The target was an AsnC/Lrp transcription regulator's ligand binding domain-containing protein, from the TACK group.

Target sequence: MKAFVEIKIEAGANIERIIQLLRSTEGVKEAFAVTGHTDIIASVEASDLKGIADVVTQKIHAIKGIDNTETMVCVED

Starting antibody Fv, numbered sequentially along each chain: VH: QVQLQQSGAELMKPGASVKISCKATGYTFTDHKMAWVKQRPGHGLEWIGEIDTDSGDTNYNEKFKGKATFTADTSSNTAYMQLSSLTSEDSAVYYCARGASRNLAMDYWGQGTTLTVSS VL: DIQMTQTTSSLSASLGDRVTISCRASQDIPSALNWYQQKPDGTVKLLIYYAKKLASGVPSRFSGSGSGTDYSLTISNLEQEDIATYFCQQQTADIDTFGGGTKLEIK

Folding the sequences together gives this model.
Amino acid sequence: MKAFVEIKIEAGANIERIIQLLRSTEGVKEAFAVTGHTDIIASVEASDLKGIADVVTQKIHAIKGIDNTETMVCVED
Amino acid sequence: QVQLQQSGAELMKPGASVKISCKATGYTFTDHKMAWVKQRPGHGLEWIGEIDTDSGDTNYNEKFKGKATFTADTSSNTAYMQLSSLTSEDSAVYYCARGASRNLAMDYWGQGTTLTVSS
Amino acid sequence: DIQMTQTTSSLSASLGDRVTISCRASQDIPSALNWYQQKPDGTVKLLIYYAKKLASGVPSRFSGSGSGTDYSLTISNLEQEDIATYFCQQQTADIDTFGGGTKLEIK
């Protein structure tokens, strides 16, 4: 199961270290700084919806400097 | 083979400055950050900070701002750390260590440089 | 700032033993926790990254576990070459922090 997570970071946060922490997080496959309405797009994979939610709520949100997230679960892989 | 070769031991007086070098071989120098670590007996390991060897951007531990200054020379594949206004508290072994590209771990370390600051 | 505590500063064990080294964070941390081995000659190697992933070339008798505030490095079937000091490290968005180290001796 795959999801994309839009991540907004706090003002003044170190985006390069946040991206490296995201890329090192179990369940996170990719993370990129982007232009537009959000700061980072990450891809997350897990076995089920609970696994996706656990990565987002317990691992991604534990990273200092993350303001909020929006998770978009893929309808088809 | 990845190798980080540091400059030799230093004996310095209080108030002096010292510059420690870390020459990288066996990989593309600008693809990896370089970190610096202090080790004193009884105090374990302390992360001093890191430099992006491509951009020259630095990130320092607050404890070492004003004490340590990092530079990198991409023509010689050498990272440098300068320590200023030396005191006895700066007596330690100092390591450079390469940051891995996919995570923040320090995957290869230099041999260490012993700094002794005495009157 | 996060402090990493290794309450056991020194540990003795016999060849073939299973040894567990503990590391505690002062607050919950993401799984960006690493383990390093420092040999008596000062040589440092990465053993474990991301709390439980083996670094390249590290024997499978090394394993990492834990989450939240409590993390462990386990060495099964202890060998003479495992005489070293073991450090945990937490990586954060701002800084990196090391534990105080645990010296492992073979009796």

All structures and outcomes here were computed, and none was tested experimentally.

## Mutant 1

We began with heavy-chain L104I in CDR-H3, where leucine rested against the target's helical Q20 and L21. Computed binding went down. The model could not place this mutant reliably; isoleucine's branching near the backbone may have fitted the helix poorly.

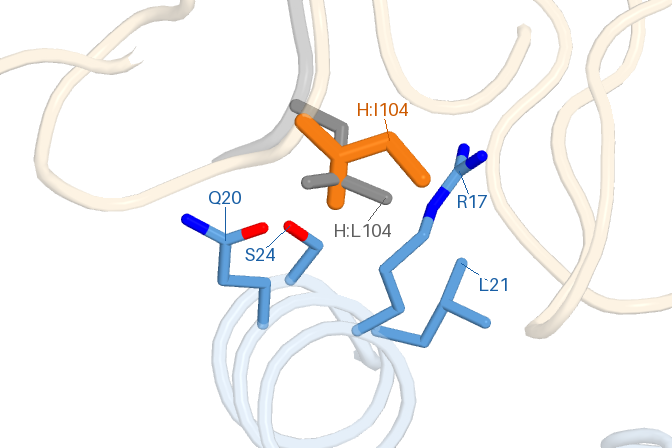
Heavy-chain L104I near target Q20 and L21, with the old side chain gray, the new one orange and target residues blue. The close-ups each come from a single predicted structure, whose polar contacts are dashed; a bond that most other predictions lack is treated as absent in the text.

## Mutant 2

Next came heavy-chain R102Q with light-chain Y50L and A93E. R102 had made a backbone hydrogen bond to target S24, Y50 lay across target S24 through E26, and A93 touched target R17 and K64. The combination was predicted to impair binding. Its placement was uncertain, leaving the cause unresolved.

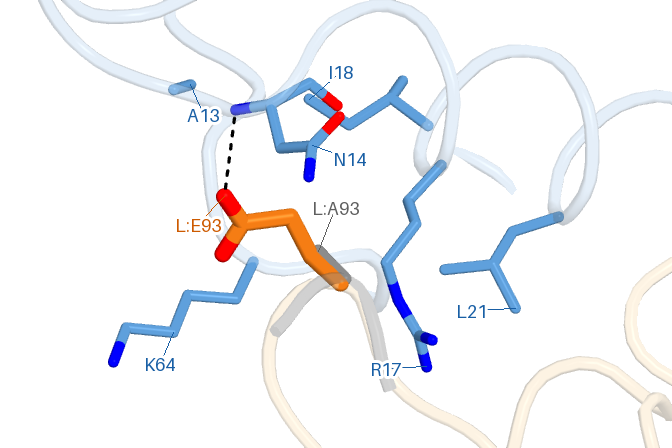
Light-chain A93E near target R17 and K64.

## Mutant 3

Light-chain Y50H, I95L and D96F came together. Y50 had hydrogen-bonded to the target's E26 backbone, I95 only grazed target R17, and D96 formed a salt bridge with that arginine. The calculation strongly disfavored this mutant. No dependable arrangement emerged, but phenylalanine could not have replaced the aspartate's charge.

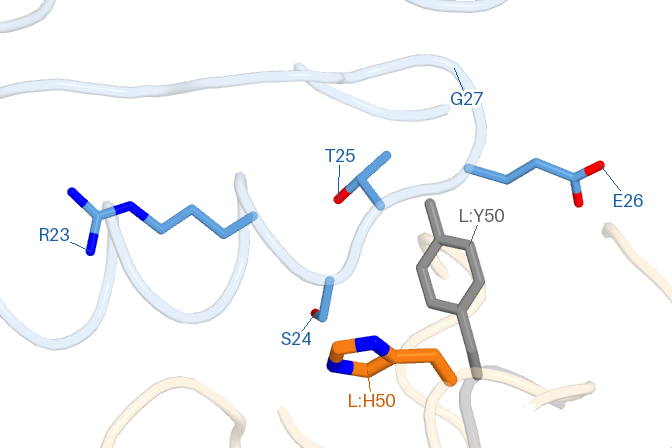
Light-chain Y50H beside target S24, T25 and E26.

## Mutant 4

Light-chain I95A shortened the CDR-L3 residue that brushed target R17. It was predicted to be roughly neutral and was not kept. Alanine made a backbone hydrogen bond to R17, and the larger side chain seemed dispensable.

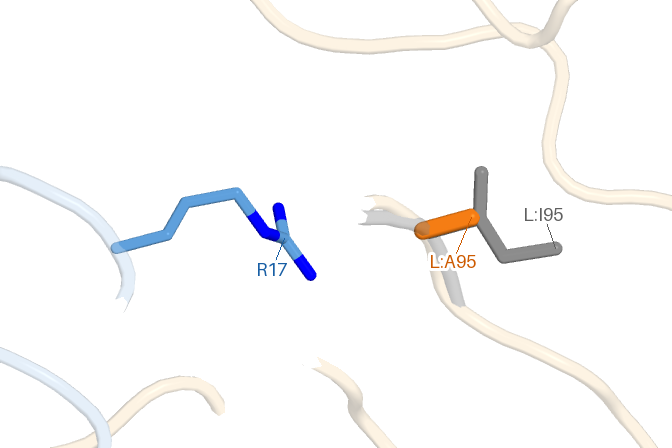
Light-chain I95A beside target R17.

## Mutant 5

Light-chain Y50F and D96T removed the hydroxyl by the target's E26 backbone and a carboxylate paired with target R17. Computed binding fell sharply. The complex was poorly defined, and either polar loss might have been responsible.

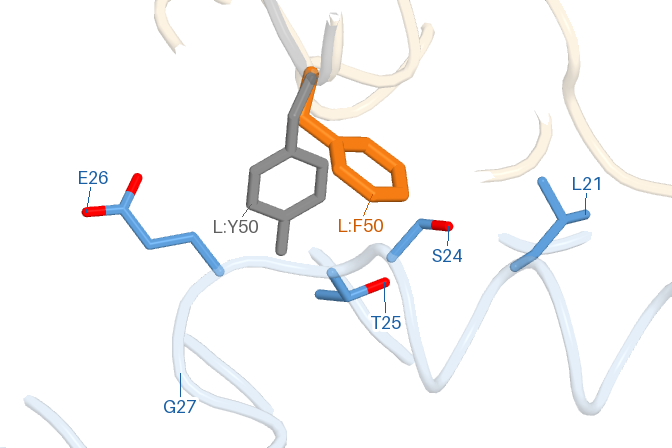
Light-chain Y50F, laid onto the earlier design's pose, near target T25 and E26.

## Mutant 6

Here light-chain Y50F, again at the target's E26 loop, joined light-chain D96N and heavy-chain E50G, which replaced both acids paired with target R17. The changes were predicted to be highly deleterious. No trustworthy placement was found. Leaving R17 without its charged partners was a plausible cause, though Y50F could have contributed.

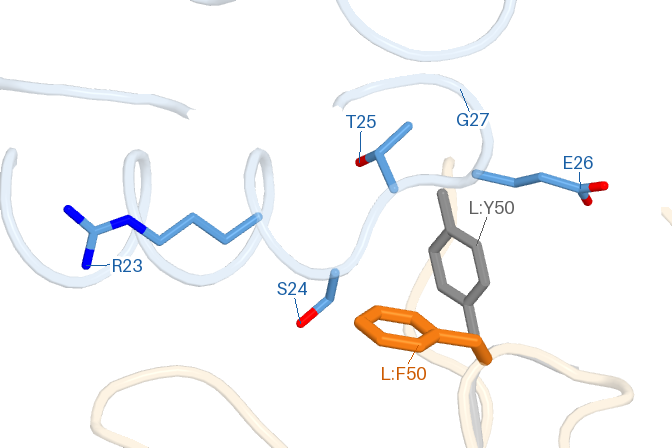
Light-chain Y50F, superposed on the earlier pose, near target S24 through E26.

## Mutant 7

Heavy-chain D52Y changed a CDR-H2 residue with no lasting target contact, while heavy-chain L104Y enlarged the one against target Q20 and L21. The modelled interface improved, making this the best design so far.

Y52 hydrogen-bonded to target N14, and Y104 lay against target E16 and Q20. Meanwhile, light-chain Y50 lost its bond to target E26, and heavy-chain K33 came near the similarly charged target R17. Reaching further toward the start of the helix may have outweighed those costs.

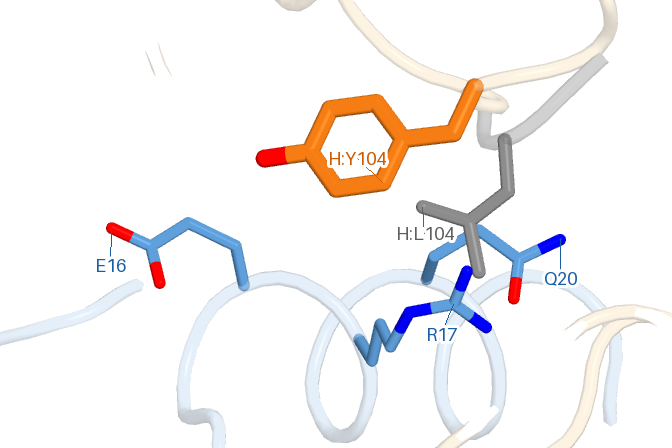
Heavy-chain L104Y near target E16, R17 and Q20, with the old binder laid onto the new pose.

## Mutant 8

Onto that design went heavy-chain K33F and D57S, plus light-chain A32F. K33 had sat near target R17, D57 had no persistent contact, and A32 made a backbone hydrogen bond to target S24. Computed binding went up, and all three changes were carried forward.

F32 nestled against target L21, S24 and I63, and light-chain Y50 regained its bond to target E26. Neither F33 nor S57 touched the target consistently. Covering a hydrophobic patch and relieving repulsion could both have helped.

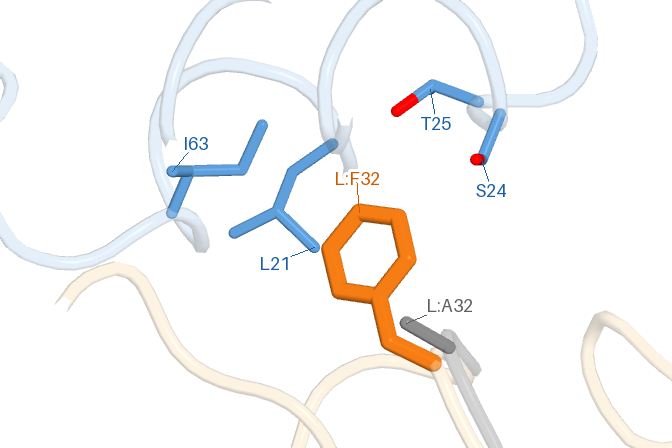
Light-chain A32F by target L21, S24 and I63, with the old binder laid onto the new pose.

## Mutant 9

Light-chain F32L replaced the ring against target L21 and I63, and light-chain D94G removed the salt bridge to target K64. The pair was predicted to impair binding severely. The model settled on no reliable complex, so reduced packing, lost charge and a looser loop all remained possible explanations.

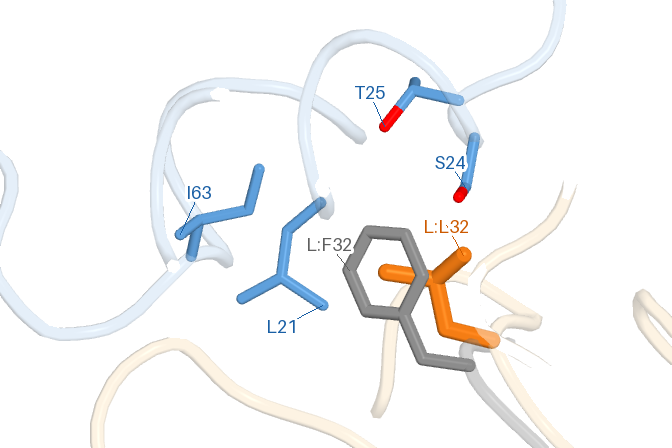
Light-chain F32L near target L21 and I63.

## Mutant 10

Heavy-chain Y104L restored the original leucine. By now the tyrosine lay against target R17, Q20 and L21 and hydrogen-bonded to R17. The calculation favored the reversal, which became the best design so far.

Leucine covered the same residues, and heavy-chain N103 gained a backbone hydrogen bond to Q20. The smaller side chain perhaps let the loop settle better. This also hinted that D52Y had driven the gain in mutant 7, although the surroundings had since changed.

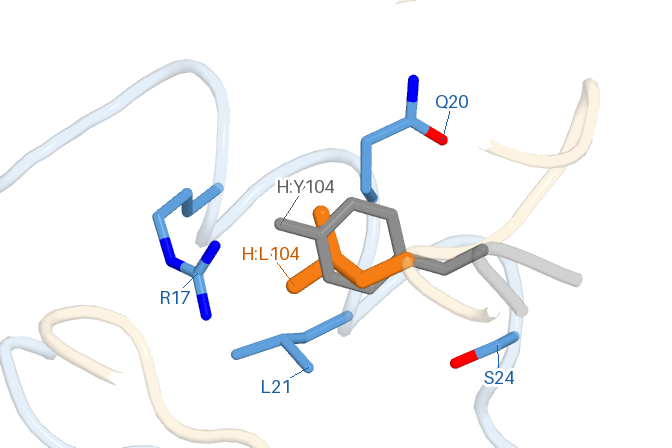
Heavy-chain Y104L against target R17, Q20 and L21.

## Mutant 11

Light-chain I95T revisited the residue skimming target R17. Computed binding hardly moved, and isoleucine stayed. Threonine made a backbone hydrogen bond to R17, while heavy-chain N103 lost its bond to target Q20. Once again, this side chain appeared to matter little.

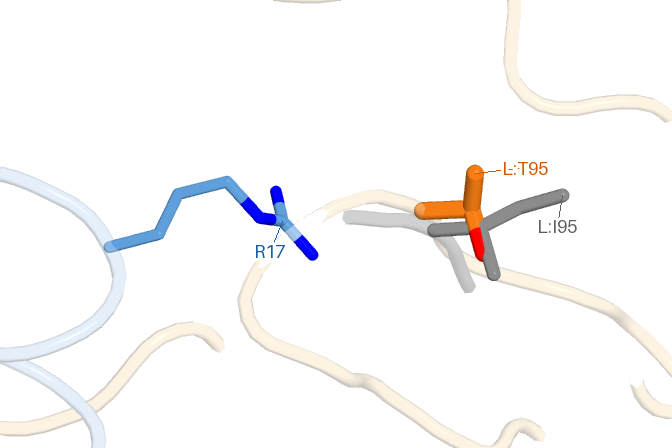
Light-chain I95T beside target R17.

## Mutant 12

Heavy-chain N103S altered the CDR-H3 residue with a backbone hydrogen bond to target Q20. It was predicted to be beneficial and gave a new best design so far.

Serine kept that bond, heavy-chain A100 and S101 added backbone bonds to Q20, and heavy-chain R102 bonded backbone to backbone with target S24. A compact side chain probably allowed the loop to fit the helix more closely.

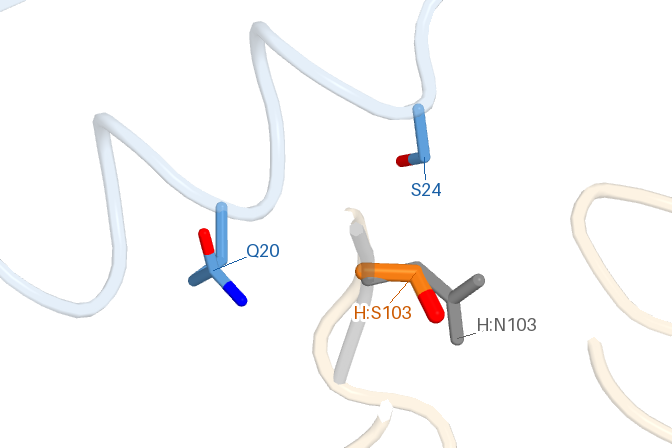
Heavy-chain N103S near target Q20 and S24.

## Mutant 13

Heavy-chain S57D was combined with light-chain F32Q and T92I. S57 now hydrogen-bonded to target E16, F32 covered target L21 and I63, and T92 made a backbone bond to target R17. The modelled interface deteriorated badly.

D57 put a negative charge beside E16. Q32 found hydrogen bonds to target L21, S24 and T25 but left I63, while I92 moved from R17 to target A62 through K64. The new contacts apparently could not offset the repulsion and lost aromatic packing.

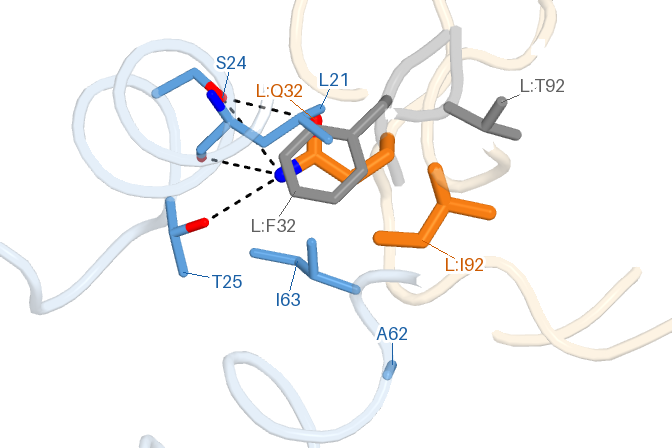
Light-chain F32Q and T92I near target L21, S24, T25, A62 and I63.

## Mutant 14

Heavy-chain E50W and light-chain D96F replaced the acids paired with target R17, and light-chain K53T replaced a lysine bonded to the target's S24 backbone. Computed binding dropped steeply. Placement was too uncertain to assign contacts, but bulky rings seemed poor substitutes for the charges around R17.

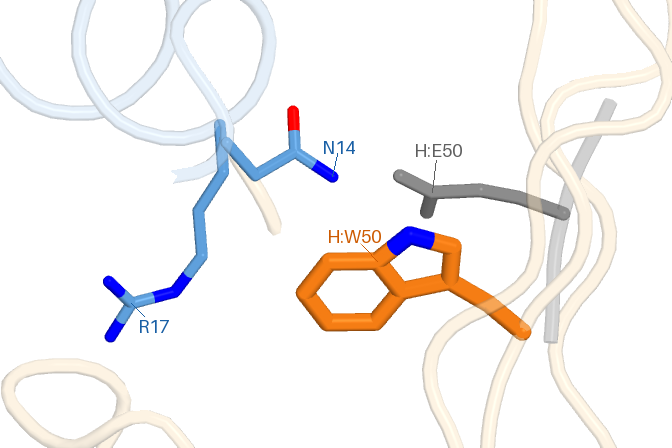
Heavy-chain E50W near target N14 and R17.

## Mutant 15

Heavy-chain Y52H swapped the ring that now rested on target E16. The calculation showed no clear preference, so tyrosine remained. Histidine lay against E16 too, suggesting that either flat ring sufficed.

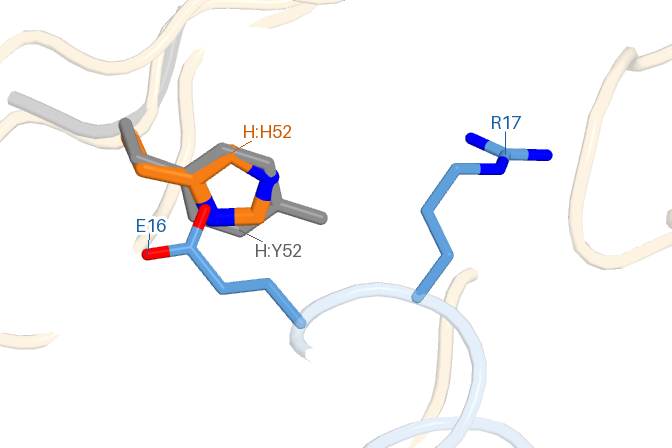
Heavy-chain Y52H beside target E16 and R17.

## Mutant 16

Heavy-chain S57G removed the hydroxyl bonded to target E16, and light-chain F32V shrank the residue spanning target L21 and I63. Together they were strongly disfavored by the calculation. Glycine made no lasting contact, and valine reached only L21. Either loss may have mattered.

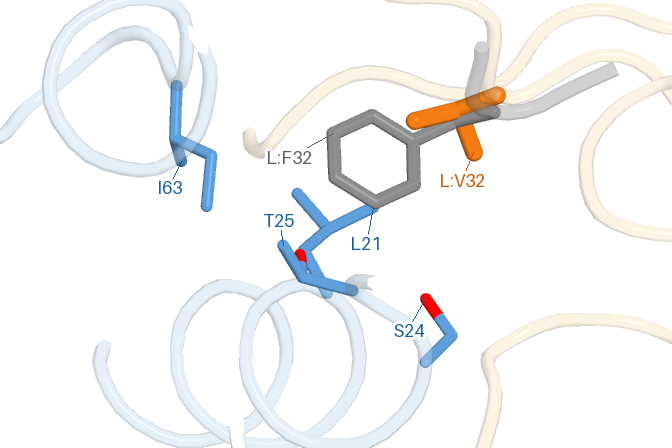
Light-chain F32V near target L21 and I63.

## Mutant 17

Heavy-chain L104A trimmed the leucine against target R17, Q20 and L21, while light-chain Y50H replaced the tyrosine along target S24 through E26. A large loss of binding was predicted. Both new residues only skimmed the target, and heavy-chain A100 and S101 lost their bonds to Q20. The shorter side chains probably left gaps.

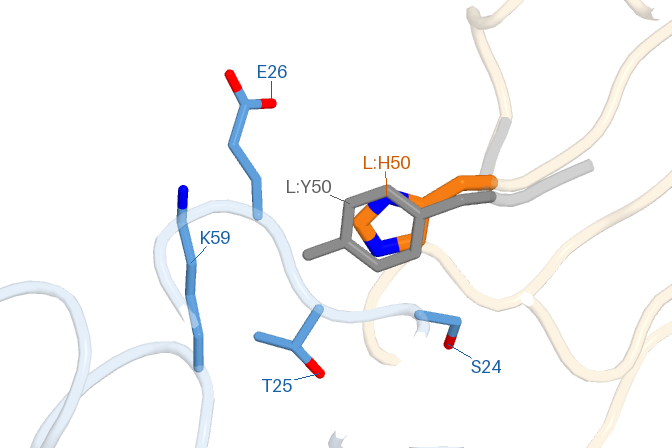
Light-chain Y50H near target S24, T25 and E26.

## The resulting design

Mutant 12 was the overall best, with a confidently modelled interface and far better predicted binding than the start. It carried heavy-chain K33F, D52Y, D57S and N103S, and light-chain A32F.

Final sequence: VH: QVQLQQSGAELMKPGASVKISCKATGYTFTDHFMAWVKQRPGHGLEWIGEIYTDSGSTNYNEKFKGKATFTADTSSNTAYMQLSSLTSEDSAVYYCARGASRSLAMDYWGQGTTLTVSS VL: DIQMTQTTSSLSASLGDRVTISCRASQDIPSFLNWYQQKPDGTVKLLIYYAKKLASGVPSRFSGSGSGTDYSLTISNLEQEDIATYFCQQQTADIDTFGGGTKLEIK

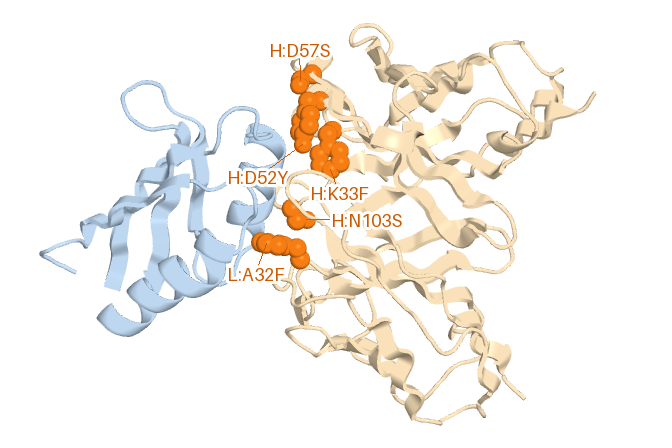
The final complex, with the target pale blue, the binder pale orange and side chains differing from the start as orange spheres.

## What the predictions favored

The predictions favored acids at heavy-chain E50 and light-chain D96 for target R17, and at light-chain D94 for target K64. They favored light-chain F32 bridging target L21 and I63, and light-chain Y50 reaching the target's E26 backbone. These preferences came from combined changes, so individual contributions remained uncertain.

Single changes gave firmer guidance. Heavy-chain position 104 preferred leucine to isoleucine or tyrosine against the target helix, and heavy-chain 103 preferred serine to asparagine beside target Q20. Heavy-chain 52 accepted tyrosine or histidine against target E16, a residue also met by the hydroxyl of heavy-chain S57. Light-chain 95 was tolerant.

The patterns to avoid, judging by these predictions, were stripping R17 of its acidic partners, placing like charges beside the target's E16 or R17, and shrinking the side chains that covered its helix and the following loop.